Fitting an antibody Fv to a ferredoxin domain protein

The starting design was an antibody Fv modelled against a (2Fe-2S) ferredoxin domain-containing protein from Sphingomonadaceae, with VH making most of the contacts and VL resting at the edge. Structures and outcomes here all came from computer prediction, and none was measured in a lab. Residues are numbered sequentially along each chain, without an antibody numbering scheme.

Target: MTTVRSDWSRTVLVCAKCSKKLGGGFGPRGKTSLAKALRKELGVKLGRKAPIGIVEVKCLKVCPRGAVTVVDSNDSRTWQIVRAGAPLETVIDALGLDRPDLNGSSQVQHDSAILEA

Starting design: VH: DVQLQESGPSLVKPSQTLSLTCSVTGDSTFGAGRSWIRKFPGNRLEYMGYVIYDGSPSYNPSLKSRISITRDTSKNQYYLDLNSVTTEDTATYYCANRYLGYWGQGTLVTVSA VL: DIVLTQSPATLSVTPGNSVSLSCRASQSVRDYLHWYQQKSHESPRLLIKYASTLSSGIPSRFSGSGSGTDFTLSINSVETEDFGMYFCQQSYNDIPTFGGGTKLEIK

Computed backbone of the complex, before any changes:
Amino acid sequence: MTTVRSDWSRTVLVCAKCSKKLGGGFGPRGKTSLAKALRKELGVKLGRKAPIGIVEVKCLKVCPRGAVTVVDSNDSRTWQIVRAGAPLETVIDALGLDRPDLNGSSQVQHDSAILEA
Amino acid sequence: DVQLQESGPSLVKPSQTLSLTCSVTGDSTFGAGRSWIRKFPGNRLEYMGYVIYDGSPSYNPSLKSRISITRDTSKNQYYLDLNSVTTEDTATYYCANRYLGYWGQGTLVTVSA
Amino acid sequence: DIVLTQSPATLSVTPGNSVSLSCRASQSVRDYLHWYQQKSHESPRLLIKYASTLSSGIPSRFSGSGSGTDFTLSINSVETEDFGMYFCQQSYNDIPTFGGGTKLEIK
């Protein structure tokens, strides 16, 4: 088996089916998928040269109404349920992406913002 | 752990450009962005702006024509340039993470003839 | 800009007593209001995030409440190490703003 090197320090999996059901759900017009909105907010692109991988997967089999399921490779036992229109700051904070060297220990309690938005 | 350290001259003459560096040390490969904040004599805080990973900045409109925030990914350094300074730009300058949970120690910059 | 007005400007308290500091926003910031402490010759320290969430490592005598435009930082049983400046900060806008601060000093 051949290998390819990447610069990803972690992976964030975003449910594509959830995003499709919402018609996007994020961005100024509500039409942007969470994965794309996060990449724009963080200034990262798709591809192996990015510092982190924010990628869509087809379906995670947890399909909440009005929300998107997100899995962080650094804390895969706790899946995040992100309501459509949630402020991206709260999502980035919950995923520990404003302090990436704090693996799993940077989880912020803001469940009222995520669960209710 | 991640440490943020400001560096640069402590004295700048009026009309010159104030240039500061924020060095990020520790085991950090990514962050949501880096912010610059200043504290004036009299304890007033002003958020100056931030830069994200791709180098795109966002600035306080009060500074828009004078400020530049840039980054060098290979050195893990972030830069503040403030043009055409006056004595009113005398302040302690801080770098921080994007959402202001972690701040550097700050560096006092005096603008004086 | 969203203006944050802190009151009182100075608050004198005897250690062991409890105090409340006020922050009022010129328009709703929902719960995107944060509190910082800054002691002399130190950097600001995040105390409370999102109006009421205690930041990691902050003693439980600190608490925050409010939403929209009116916010309160409370300190139960003030200790001598608590004296210094307190600032509120909003993150509702892309470019945040800070309040003018409240100085907490020994009575």

In VH, Phe30 lay against the target's Leu42, Val44, Pro51, Ile52 and Pro100, while Tyr53 and Asp54 made backbone hydrogen bonds with its Leu42 and Gly43. VH Asn97, Arg98 and Tyr99, in CDR-H3, gathered around the target's Asp98, and Arg98 also formed a salt bridge with its Glu41. VL touched the target's Pro87, Glu89 and Thr90. Each candidate was made from the incumbent, the best design so far, and compared with it.

The first candidate, VH Y102D, scored far below the starting design. Tyr102 had hydrogen-bonded to the target's Arg99 and lain against it, whereas the aspartate version had no reliable pose. An acid might seem a natural partner for arginine, but the target's Asp98 and Asp101 flank that residue and may have made another negative charge unwelcome.

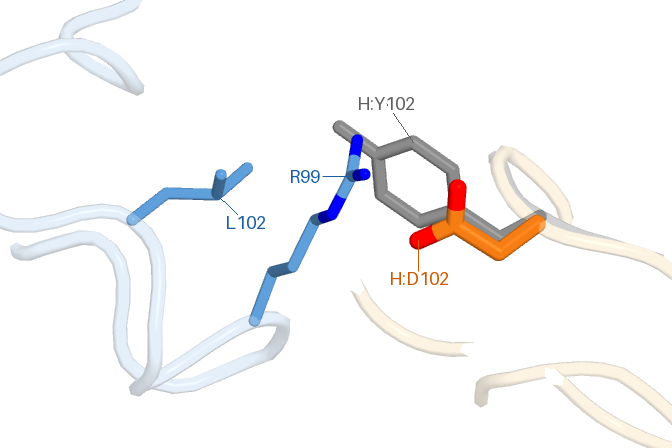
VH Y102D laid onto the earlier pose near the target's Arg99 and Leu102, with the old side chain gray, the new one orange and the target's residues blue. Throughout, dashed lines are the polar contacts of just the one model drawn; the description keeps to bonds found in a majority of the models.

VH G33S with VL Y50F was predicted to diminish binding sharply. Gly33 had grazed the target's Asp98, and Tyr50 had hydrogen-bonded to its Glu89 and touched Thr90. The model could not place this candidate with confidence. Serine may have crowded a spot suited to glycine, though the two mutations could not be separated.

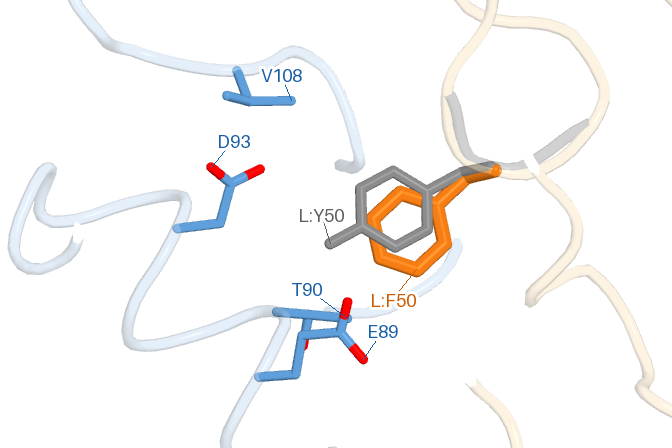
VL Y50F laid onto the earlier pose, with the target's Glu89, Thr90 and Asp93.

VH Y53I scored below the incumbent. Isoleucine touched the target's Gly43 and Val44 but gave up the tyrosine's contact with Pro51 and its backbone hydrogen bond to Leu42. VH Ala32 and Arg98 also lost hydrogen bonds, to the target's Leu97 and Asp98 respectively. A shorter, branched side chain may have seated the loop differently and disturbed its neighbours.

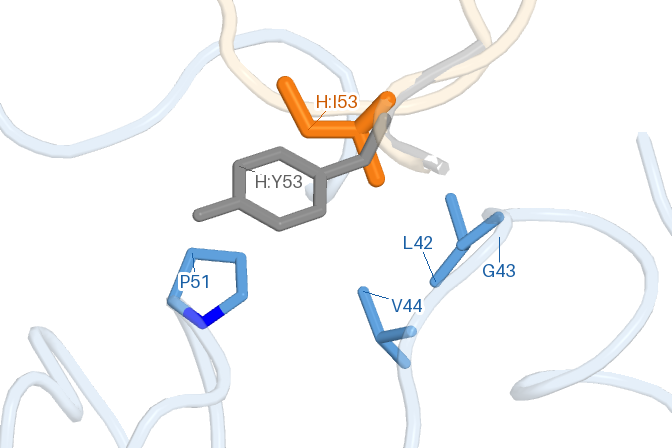
VH Y53I beside the target's Leu42, Gly43, Val44 and Pro51.

VL D31S was predicted to boost binding, and it became the incumbent. Neither aspartate nor serine held a steady contact with the target, so the contacts did not explain the gain. Shedding a negative charge could have helped against a site so rich in acids.

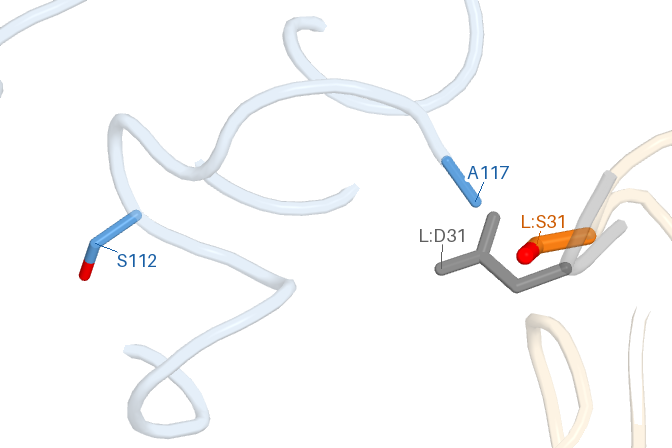
VL D31S with the target's Ser112 and Ala117.

VL Y50I scored about level with the new incumbent and was not kept. Isoleucine still leaned on the target's Glu89, but it lost the hydrogen bond to that residue and the contact with Thr90. The tyrosine's hydroxyl therefore seemed dispensable.

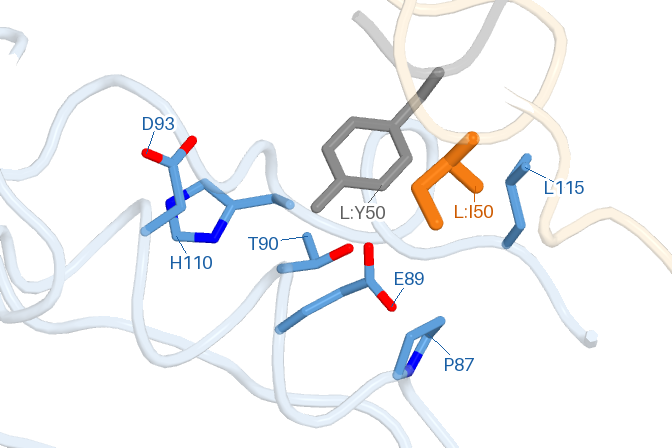
VL Y50I near the target's Pro87, Glu89, Thr90 and Asp93.

Combining VH N97Y with VL S56G gave a score far below the incumbent's. Asn97 had hydrogen-bonded to both the side chain and the backbone of the target's Asp98, while Ser56 only brushed its Gln107. No dependable pose emerged. Putting a bulky ring in place of a compact, well-paired amide was the likelier cause, although neither mutation was tested alone.

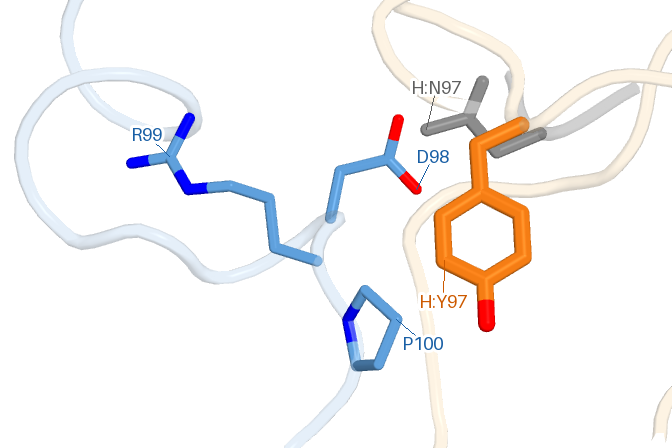
VH N97Y beside the target's Asp98, Arg99 and Pro100.

VH G31I scored above the incumbent and was carried forward. Glycine had made only glancing contact with the target's Leu97 and Asp98, whereas isoleucine packed against its Ile52. Next door, VH Phe30 left the target's Val44, Pro51 and Ile52 and settled on Arg99 and Pro100. The gain plausibly came from giving a greasy patch an aliphatic partner, along with this rearrangement of CDR-H1.

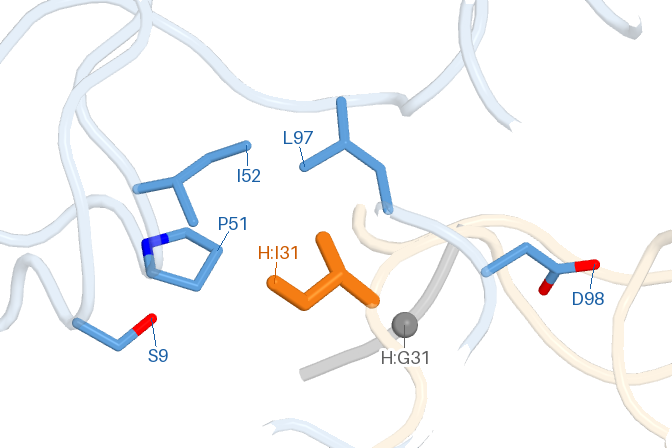
VH G31I among the target's Pro51, Ile52, Leu97 and Asp98.

With VH I52K, predicted binding stayed about the same, and the incumbent stood. Lysine kept the isoleucine's contacts with the target's Leu42 and Gly43, added one with Glu41 and hydrogen-bonded to the backbone of Lys40. Meanwhile, VH Ala32 lost its backbone bond to the target's Leu97. The lysine's long hydrocarbon stem apparently stood in for isoleucine, and the other changes may have cancelled out.

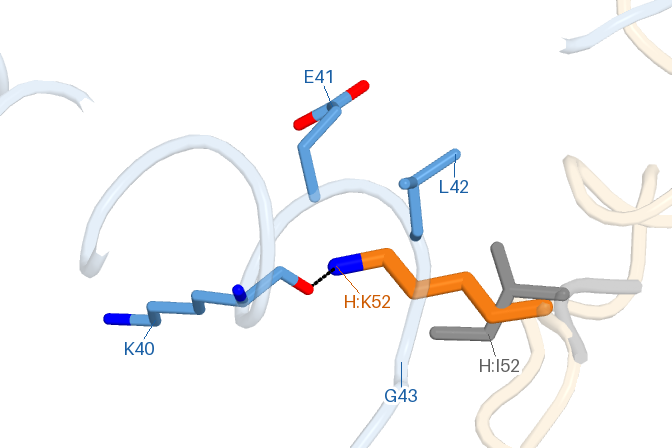
VH I52K along the target's Lys40, Glu41, Leu42 and Gly43.

The pairing of VH T29K and VL Y32L was predicted to boost binding, and both mutations entered the incumbent. Thr29 had only skimmed the target's Arg99 to Asp101, while Lys29 hydrogen-bonded to Asp101 through its own backbone. Leu32 rested on the target's Pro87, as the tyrosine had. VL Tyr50 lost its hydrogen bond to the target's Glu89 and gained contact with Asp93, and VL Lys49 came close to the like-charged target Arg99. The new backbone bond and a positive charge near acids may have helped, but the credit could not be divided.

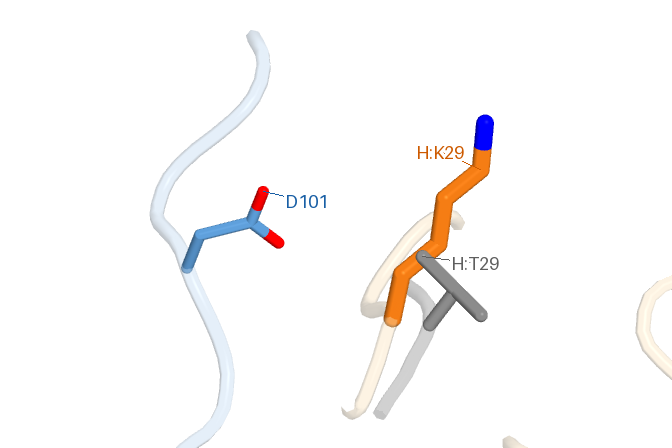
VH T29K next to the target's Asp101.

VH Y102H scored much like the incumbent and was set aside. Tyrosine had been lying against the target's Arg99 and Pro100, and histidine made no lasting contact, although VL Tyr50 picked up a hydrogen bond to the target's Asp93. This suggested that the earlier aspartate had suffered more from what it introduced than from the loss of tyrosine.

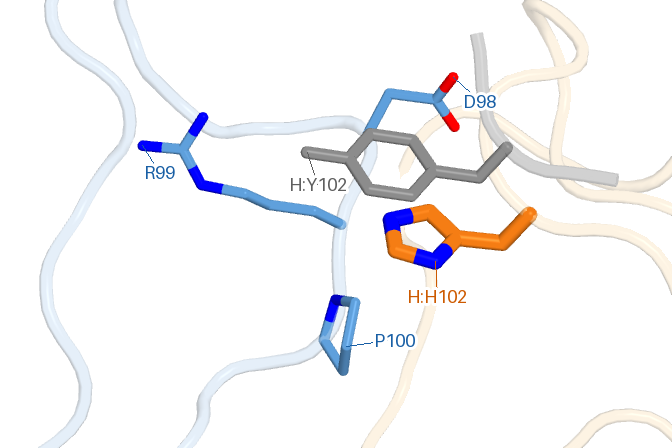
VH Y102H near the target's Asp98, Arg99 and Pro100.

VH F30G left predicted binding essentially unchanged and was not adopted. Removing the ring erased its packing on the target's Arg99 and Pro100, while VL Arg30 gained a hydrogen bond to the backbone of the target's Ala117. For all its contacts in the starting design, Phe30 appeared to contribute little once Ile31 was in place.

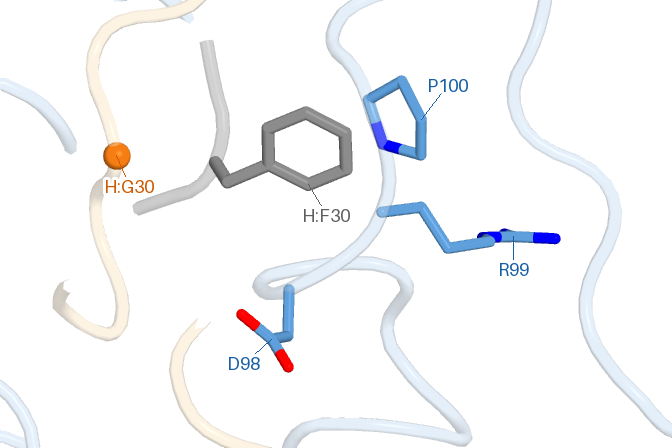
VH F30G with the target's Asp98, Arg99 and Pro100.

The score for VL R30V was also on a par with the incumbent, which stayed. Arginine had hardly reached the target's Gly85 and Pro87, and valine had no steady contact. This position probably lay too far out for its side chain to matter much.

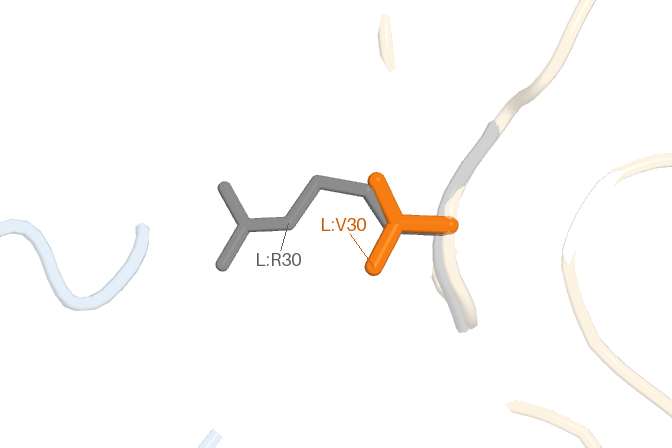
VL R30V, with the old binder laid onto the new pose and no target residue near enough to draw.

VL Y50L made no real difference to predicted binding and was passed over. Leucine kept the contacts with the target's Thr90 and Asp93 but let go of Glu89, which found a hydrogen bond with VL His34. VL Arg30 also bonded to the backbone of the target's Gly85 and Ala117. With both leucine and isoleucine tolerated, position 50 did not seem to need an aromatic ring.

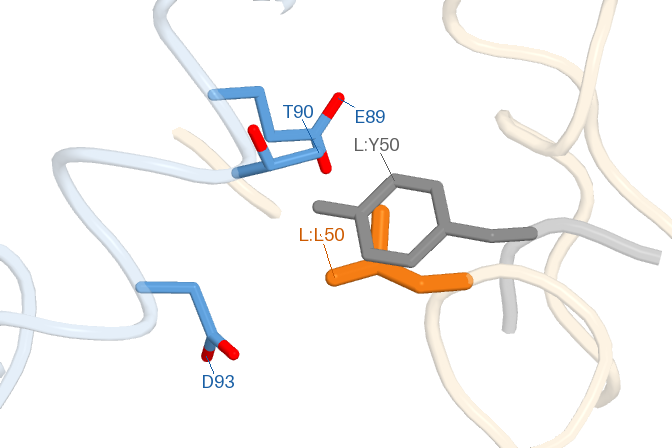
VL Y50L facing the target's Glu89, Thr90 and Asp93.

VH D27N/Y99R was predicted to diminish binding. Position 27 had no steady contact in either form. At position 99, arginine kept the backbone hydrogen bond to the target's Asp98 and the packing on Glu89 and Asp98, but lost the tyrosine's hydrogen bond to Glu41 and its contact with Ile92. VH Phe30 gained a contact with the target's Asp98. Despite the surrounding acids, a ring with a hydroxyl seemed to fit better than a positive charge, though D27N could have contributed.

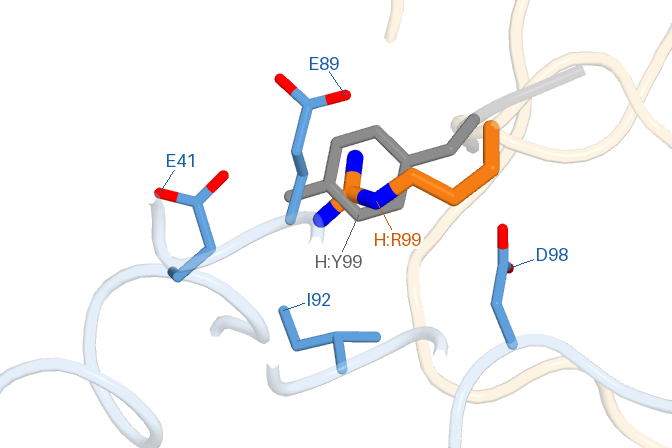
VH Y99R among the target's Glu41, Glu89, Ile92 and Asp98.

VH I52F/Y53W scored far below the incumbent. Phe52 touched the target's Glu41 as well as Leu42 and Gly43, and Trp53 still covered its Val44 and Pro51. However, position 53 lost its backbone hydrogen bond to the target's Leu42, as it had with isoleucine. Two enlarged neighbours may have pushed CDR-H2 out of alignment, though the modest contact changes did not fully explain so large a drop.

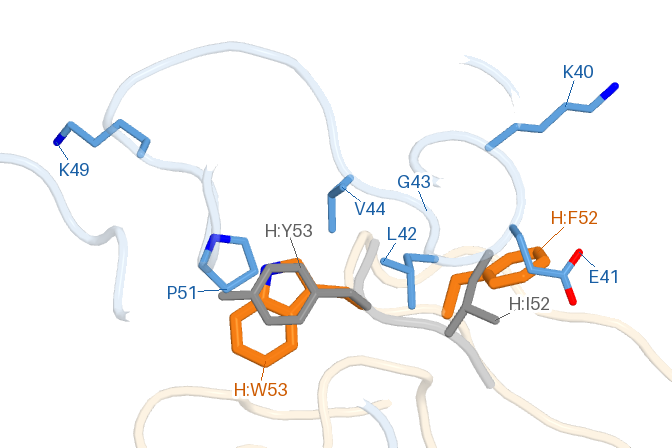
VH I52F/Y53W against the target's Glu41, Leu42, Gly43, Val44 and Pro51.

VH A32F with VL L32Y, which restored the original VL tyrosine, scored below the incumbent. VH Ala32 had sat against the target's Asp98, while phenylalanine reached into the cluster of Leu42, Val44, Pro51, Ile52 and Leu97. VH Ile31 gained a contact with the target's Pro100, and VL position 32 stayed on its Pro87. The extra hydrophobic contacts brought no net benefit. The ring may have strained the loop, or the returning tyrosine may have undone an earlier gain.

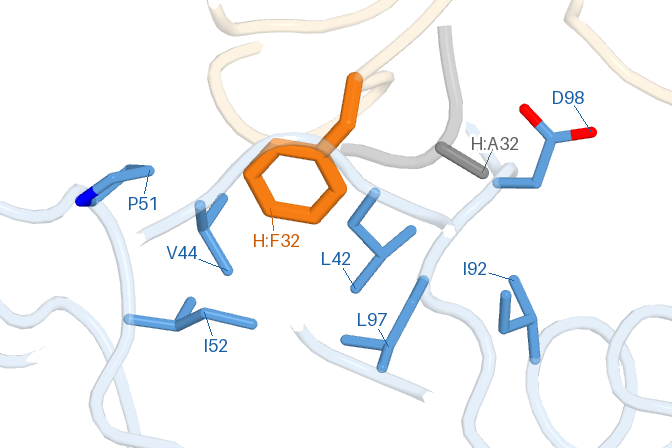
VH A32F with the target's Leu42, Val44, Pro51, Ile52, Leu97 and Asp98.

The best design overall carried VH T29K/G31I and VL D31S/Y32L. It scored far above the starting design, and its interface was predicted with confidence.

Final design: VH: DVQLQESGPSLVKPSQTLSLTCSVTGDSKFIAGRSWIRKFPGNRLEYMGYVIYDGSPSYNPSLKSRISITRDTSKNQYYLDLNSVTTEDTATYYCANRYLGYWGQGTLVTVSA VL: DIVLTQSPATLSVTPGNSVSLSCRASQSVRSLLHWYQQKSHESPRLLIKYASTLSSGIPSRFSGSGSGTDFTLSINSVETEDFGMYFCQQSYNDIPTFGGGTKLEIK

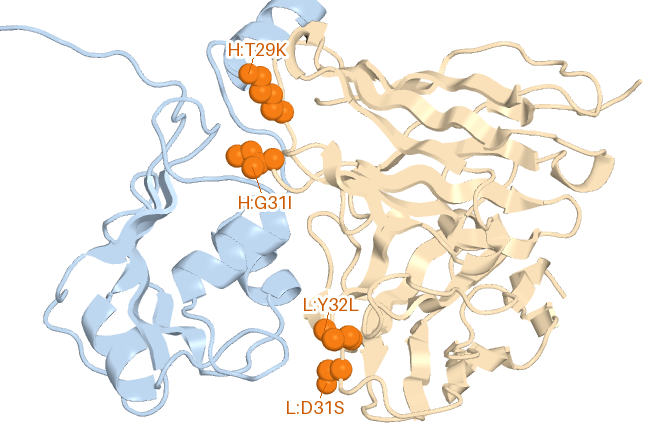
The whole final complex, with the target pale blue, the binder pale orange and the side chains that differ from the start as orange spheres.

For this target, the predictions favored a binder centred on its Asp98. That meant a compact hydrogen-bonding side chain at VH Asn97, a positive charge at VH Arg98 for the target's Glu41, and a tyrosine at VH 99 spanning the target's Glu41 and Ile92. They also favored VH Tyr53 over the target's Val44 and Pro51, with the CDR-H2 backbone bonded to Leu42 and Gly43, and an aliphatic VH Ile31 against the target's Ile52. Neutral serine was preferred to aspartate at VL 31, while VH Lys29 and VL Leu32 were supported only as a pair.

VH 30, VL 30 and VL 50 had room for variation, and VH 52 accepted lysine. The predictions argued against aspartate at VH 102 and isoleucine at VH 53. Less certainly, since those mutations came in pairs, they discouraged added bulk at VH 32, 33, 52, 53 and 97, and arginine at VH 99.